User: What surface does this minibinder cover on its target, a thioesterase superfamily protein from Betaproteobacteria?

Target: MTWISGGGQITACCFHSVFGTTHFMTNSNIFKDSDIQTIAASDTPSGVWQCTPQFVGKLTVQPEHLDEFEHTNNTIYLVWMQAIAALHSAQLGLTFQDFVELGYGCVARQHHLEYKRPTFAGDTLWVATWISHNEGKADMTRQYQFVRESDQATVMLGHTQWVCIDMKTGRPKKQPPRFIEAYRAVIHPN

Starting binder: MTEEEKMQEIITTFGQKYISMAFQLAASPGSEKTLAVLKEIMAAHLEYIDEEFKGYSKEQTQEVKDIVGGQQKELLKMVEEKIAAQKAAAGQ

Predicted complex (target, then binder):
């Protein structure tokens, strides 16, 4: 599994080696609910966010998140992005049960990550997300911003192109009304 | 597309779906009703693989189904663990 970092945008690469193993769902690539504390946006300083977030979480970087240079591993930011997307969906009333029973899912077509500043064990991060574009078709765009609490610096900016799919066939499908109503874009002036 | 490329594409495609579901599950309570519906969806995925691999050997088809089936079993185990954890918490 390879994640490429650089200035600007990074497209997530294939996970084929993970998907071909007998233990591909681990704590290192799947989060636990207790790792991220949901907080209100009003618990964060005014002016830190590029856009009013629809979800804000709080986490502390752990030693197991670090690479050999003692910085947070770039791949762990993607784990956190996927985690808060799921937590936000659940907060909107779209739990795992809802997705499964509706027969609709979302898959990422593309992830883009911009690593603004390294983070280290002991850093507390506010991890935020919002829907930036959704016209009710098959796809939507989710934005992310991670901010370090100690200096209020943005450490990561990202976005994901999500595609609504039929769970049985895997084909892209127009969002059902529940997705359209839940995943409302934060800013869409006429 | 080579046979190996097609096999890997299918394995990756279903793996990404199950990873996405695992994140959703981690953020959600478990449900026995969800387990039954999920098994229906997983059966449909194996039928899809049978259709996609019509013209390939049975060995190739079975190899892909075994790998995807392993991914499915891991997700089902997570659902069962969520349900068990909820029962343990409710008993306290």
């Amino acid at each position: 599994m390879t994640w490429i970092s650089g200035g600007g945008q990074i497209t997530a690469c294939c996970f084929h080696s993970v998907f071909g193993t007998t233990h591909f769902m681990t704590n290192s690539n799947i989060f636990k609910d207790s790792d991220i504390q949901t907080i209100a946006a009003s618990d964060t300083p005014s002016g830190v966010w590029q856009c009013t977030p629809q979800f804000v979480g709080k986490l502390t970087v752990q030693p197991e998140h670090l690479d050999e240079f003692e910085h947070t591993n770039n791949t762990i930011y993607l784990v956190w992005m996927q985690a808060i997307a799921a937590l936000h969906s659940a907060q909107l009333g779209l739990t795992f049960q809802d997705f499964v029973e509706l027969g609709y899912g979302c898959v990422a077509r593309q992830h883009h990550l911009e690593y603004k500043r390294p983070t280290f064990a002991g850093d507390t991060l506010w991890v935020a997300t919002w829907i930036s574009h959704n016209e009710g078709k098959a796809d939507m765009t989710r934005q992310y911003q991670f901010v370090r609490e100690s200096d209020q610096a943005t450490v990561m900016l990202g976005h994901t192109q999500w595609v609504c799919i039929d769970m049985k066939t895997g084909r892209p499908k127009k969002q059902p009304p529940r997705f359209i109503e839940a995943y409302r874009a934060v800013i869409h002036p006429n | 597309m080579t046979e190996e490329e097609k096999m890997q594409e299918i394995i990756t495609t279903f793996g990404q779906k199950y990873i996405s579901m695992a994140f959703q599950l981690a953020a959600s309570p478990g449900s026995e009703k969800t387990l039954a519906v999920l098994k229906e969806i997983m059966a449909a995925h194996l039928e899809y693989i049978d259709e996609e691999f019509k013209g390939y050997s049975k060995e190739q088809t079975q190899e892909v189904k075994d790998i995807v089936g392993g991914q499915q079993k891991e997700l089902l185990k997570m659902v069962e663990e969520k349900i068990a954890a909820q029962k343990a918490a409710a008993g306290q």

Model: It covers a largely hydrophobic surface, running from the target's Phe24, Met25 and Phe31 across Phe96 and Val100 to a loop carrying Met167 and Lys168. The 92-residue binder meets it with three helices. All structures and effects on binding here are computed predictions, not measurements.

User: Call the best design so far the parent, and build each candidate on it. Does Q71F favour or disfavour binding?

Model: It is predicted to favour binding and becomes the parent. Gln71, in the binder's third helix, rests against target Phe24, whereas phenylalanine meets target Thr21, Thr22 and Met25. The binder shifts, gaining contact with target Val18 and losing some with Ile30 and Phe31. A nonpolar ring probably suits these methyl-bearing side chains better than an amide does.

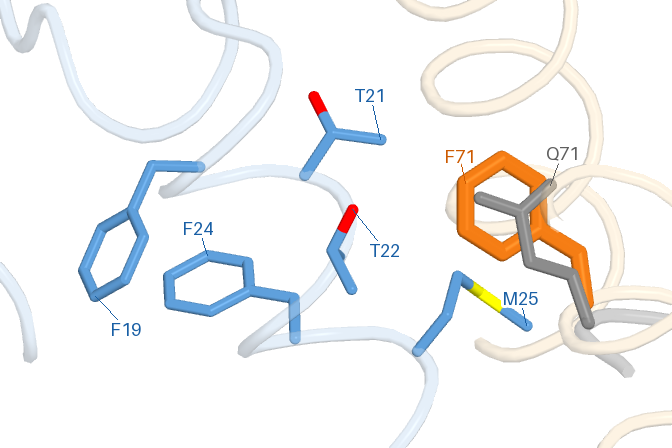
Q71F, with the old side chain in gray, the new one in orange, and target Phe19, Thr21, Thr22, Phe24 and Met25 in blue. The close-ups each come from a single predicted structure, whose polar contacts are dashed; the description keeps to bonds found in a majority of the models.

User: Does F71Y make this a weaker binder?

Model: Not weaker, just about equivalent in the prediction, so the parent keeps Phe71. In a shifted pose, tyrosine holds on to target Thr21 but leaves Thr22 and Met25. The ring the two residues share seems to matter more than its exact neighbours.

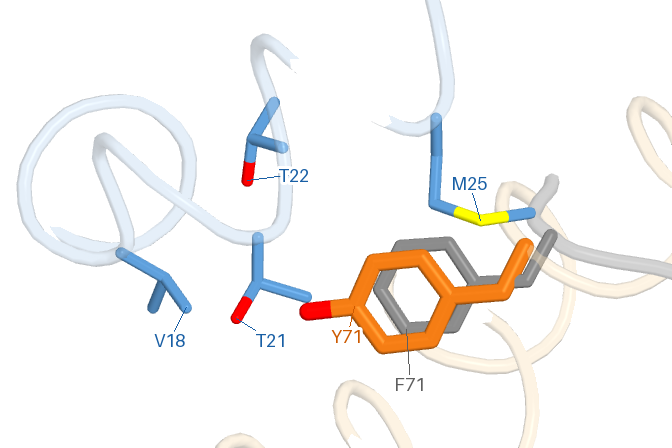
F71Y beside target Val18, Thr21, Thr22 and Met25.

User: Should the H45Q candidate bind worse than the parent?

Model: No, it is expected to bind better, and Gln45 is carried forward. At this second-helix position, both residues hydrogen-bond to the backbone of target Met167 and lie against Lys168. The pose adjusts, however, so that binder Lys17 also bonds to that backbone and binder Thr13 reaches target Gly170, while a few contacts elsewhere lapse. The flexible amide may let the binder settle better against this loop.

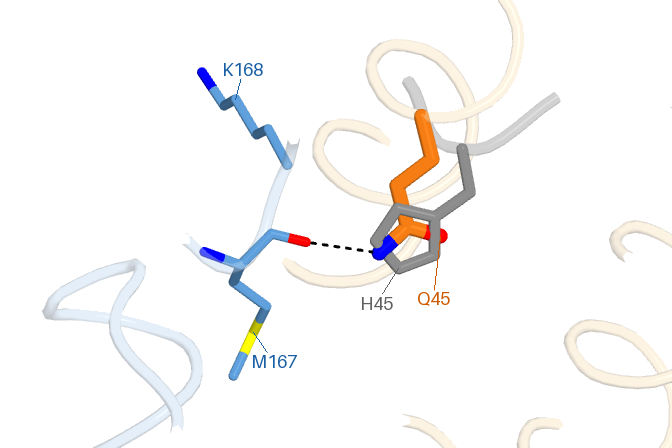
H45Q beside target Met167 and Lys168.

User: Characterise the effect of E52F on binding.

Model: Strongly unfavourable: predicted binding suffers badly. Glu52, in the binder's second helix, forms a salt bridge with target Arg171, while phenylalanine finds no stable partner. The binder moves, and its Lys17 loses the hydrogen bond to target Met167. The charge pair probably helps hold the binder against the loop, and the parent retains it.

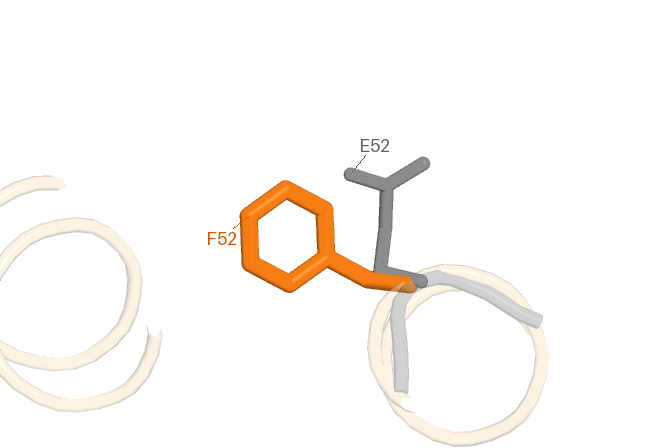
E52F, with the old binder laid onto the new pose and no target residue near enough to draw.

User: Would L25F bind better or worse than the parent?

Model: Far worse, by the prediction. Leu25, in the binder's first helix, sits against target Phe96, and so does its replacement, so the contacts do not explain the drop. The larger, rigid ring may simply fit the space poorly.

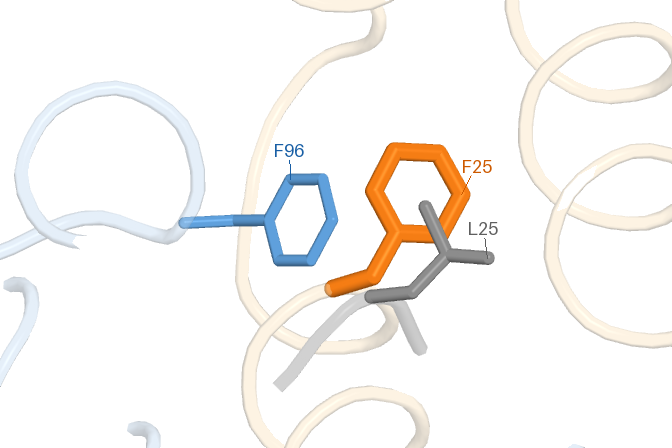
L25F beside target Phe96.

User: Comment on whether F23G favours or disfavours binding.

Model: It heavily disfavours modelled binding. From the first helix, binder Phe23 nestles among target Phe24, Ile30, Phe31, Val79, Gln82 and Ala83. Glycine only grazes target Phe31 and Ala86, and the pose changes. Removing the ring likely empties a hydrophobic pocket, and glycine may also destabilise the helix.

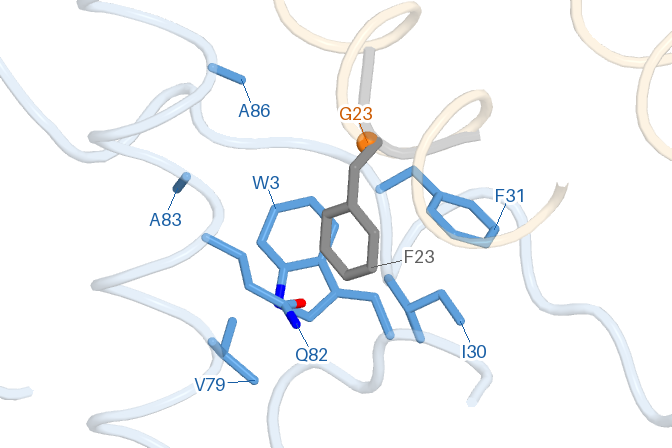
F23G amid target Ile30, Phe31, Val79, Gln82, Ala83 and Ala86.

User: Is the binder weaker with F71V?

Model: Yes, it is predicted to be weaker. The parent's Phe71 touches target Thr21, but valine makes no lasting contact, and binder Leu38 and Leu75 both come away from target Phe96. Hydrophobic character alone appears insufficient here, since valine is probably too short to reach the surface.

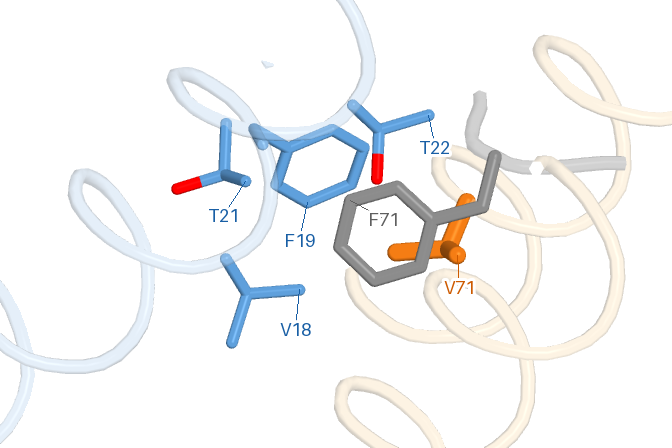
F71V near target Val18, Phe19, Thr21 and Thr22.

User: Should we expect Q45F to bind worse than the parent?

Model: Yes, the computed binding is far worse. Binder Gln45 hydrogen-bonds to the backbone of target Met167, which a phenylalanine side chain cannot do. This candidate cannot be placed reliably on the target, so its contacts are unknown, and blaming the missing bond or the added bulk is only an inference.

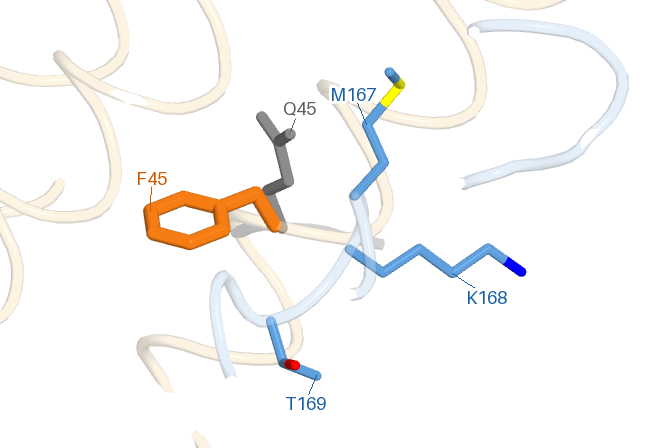
Q45F laid onto the parent's pose, near target Met167, Lys168 and Thr169.

User: How would you characterise the effect of F71H?

Model: Very unfavourable: modelled binding falls sharply. Where binder Phe71 leans on target Thr21, histidine merely brushes target Phe19. The binder repositions, gaining contacts at target Thr95 and Gln97 but losing others at Ile165, Met167 and Gly170. Taken together, the replacements here suggest that the patch prefers a large, mostly nonpolar ring to a smaller, polar one.

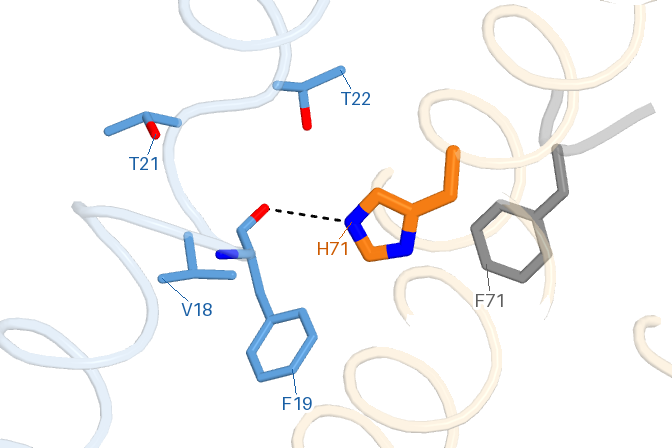
F71H near target Val18, Phe19, Thr21 and Thr22.

User: Would the T13Q candidate bind better or worse?

Model: Neither; it is predicted to be about the same, and the parent stands. Binder Thr13, in the first helix, touches target Gly170. Glutamine keeps that contact and adds a hydrogen bond to the backbone of target Thr169. That bond may only repay the cost of displacing water and ordering a longer side chain.

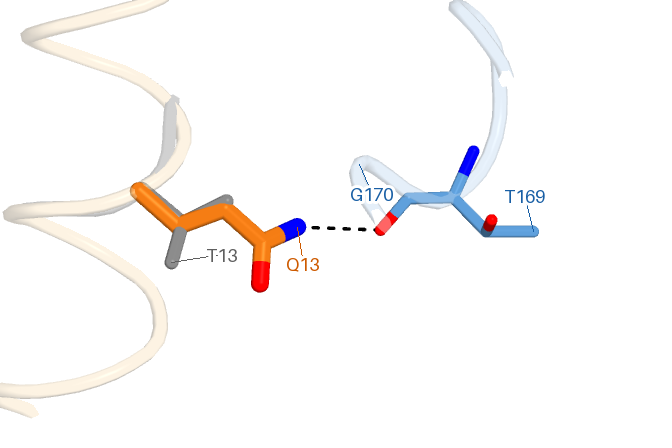
T13Q beside target Thr169 and Gly170.

User: Does L25I favour or disfavour binding?

Model: It disfavours binding in the prediction. Isoleucine meets target Phe96 just as leucine does, but the pose shifts: binder Leu75 loses target Phe96, and binder Leu38 loses target Val100. With both this isomer and phenylalanine faring worse, the site seems to select for leucine's particular shape.

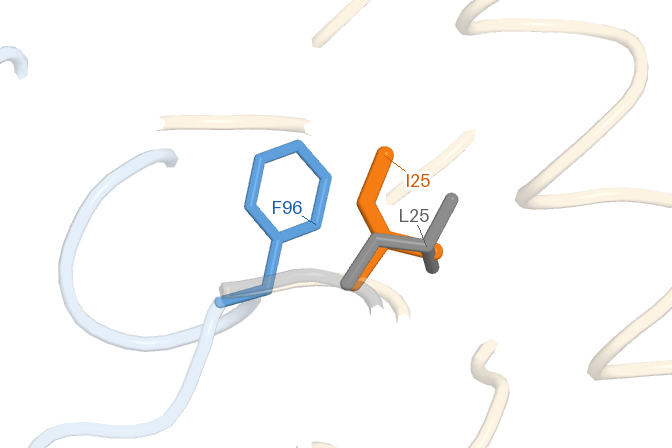
L25I beside target Phe96.

User: Does I11V weaken the binder?

Model: No, the computed binding is roughly equivalent, so the replacement is not kept. Ile11, in the binder's first helix, skims target Val18, while valine sits against both Cys14 and Val18 of the target. The position apparently accepts either branched hydrophobic residue, and the extra contact brings no clear benefit.

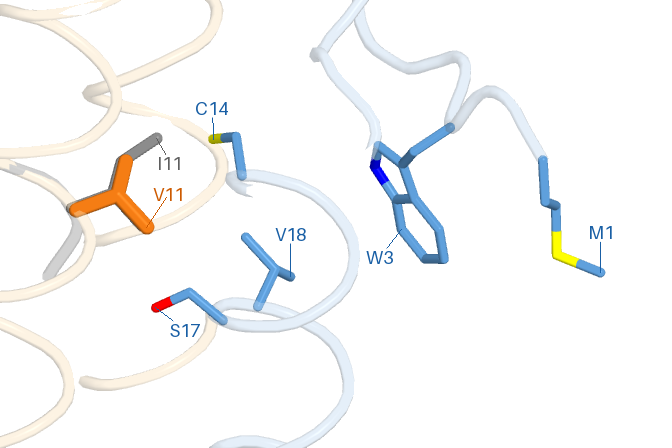
I11V near target Cys14, Ser17 and Val18.

User: Should K17L bind worse than the parent?

Model: No, it is predicted to bind better, and it becomes the parent. Binder Lys17, in the first helix, lies on target Ile165 and Met167 and hydrogen-bonds to the latter's backbone. Leucine gives up the bond but keeps both nonpolar contacts. Binder Phe14 also reaches target Thr169, and binder Gln16 reaches target Val107. Leucine plausibly covers this greasy patch without the cost of partly burying a charge.

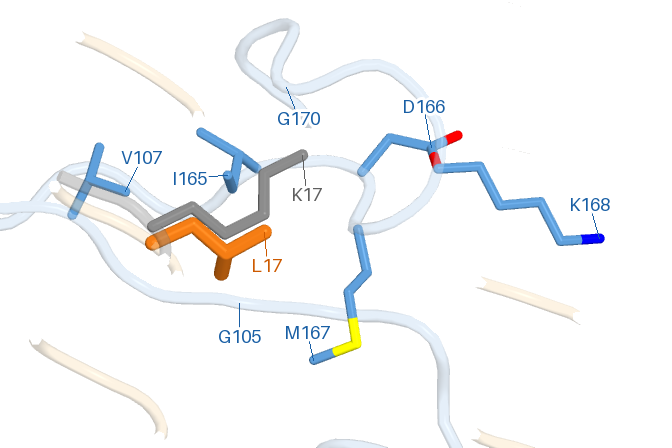
K17L among target Val107, Ile165, Met167 and their neighbours.

User: Characterise what A27F does to binding.

Model: Neutral: predicted binding is essentially unaltered, and the parent keeps Ala27. This first-helix alanine touches target Ala86 and Leu87, and phenylalanine extends to Asp33 and Ala83 as well. Meanwhile, binder Ile19 loses target Phe24, and binder Phe23 loses target Ile30, so gains and losses may cancel.

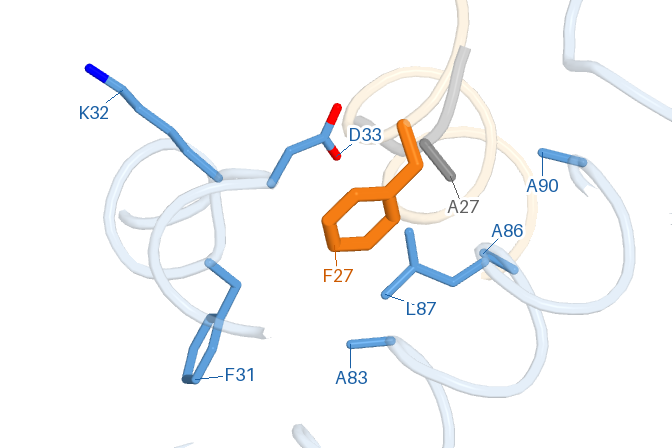
A27F near target Asp33, Ala83, Ala86 and Leu87.

User: Would A26E bind better or worse than the parent?

Model: Neither; it is expected to bind about equally, so the parent is unchanged. Binder Ala26, also in the first helix, rests on target Phe31. Glutamate does too, and it reaches target Lys32, though without a modelled salt bridge. Binder Phe23 again loses target Ile30. A nearby opposite charge does not seem enough to help.

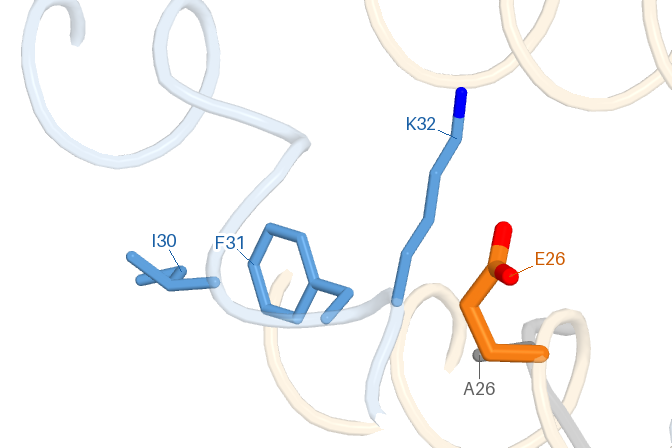
A26E beside target Ile30, Phe31 and Lys32.

User: Which design ranks best overall?

Model: The Q71F/H45Q/K17L candidate, which has a confidently modelled interface and is predicted to bind far better than the starting design.

Its sequence: MTEEEKMQEIITTFGQLYISMAFQLAASPGSEKTLAVLKEIMAAQLEYIDEEFKGYSKEQTQEVKDIVGGFQKELLKMVEEKIAAQKAAAGQ

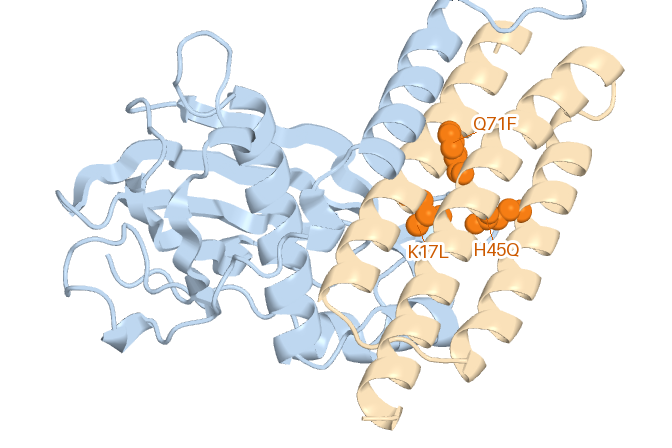
The whole final complex, with the target in pale blue, the binder in pale orange and the Q71F/H45Q/K17L side chains as orange spheres.

User: What does this target want from a binder?

Model: The predictions favour well-fitted hydrophobic side chains across most of the interface. On the binder, that means Phe23 in the pocket by target Ile30, Val79 and Ala83, Leu25 against target Phe96, and Leu17 over target Ile165 and Met167. Binder position 71 does best with phenylalanine or tyrosine facing target Thr21.

Along the target's loop, they favour two polar anchors: binder Gln45 bonding to the backbone of target Met167, and binder Glu52 pairing with target Arg171.

They argue against putting phenylalanine at either anchor, stripping the ring from binder position 23, exchanging its Leu25 for isoleucine or phenylalanine, or placing valine, histidine or glutamine at its position 71. Binder positions 11, 13, 26 and 27 tolerate the replacements tried, but the added contacts there bring no predicted gain.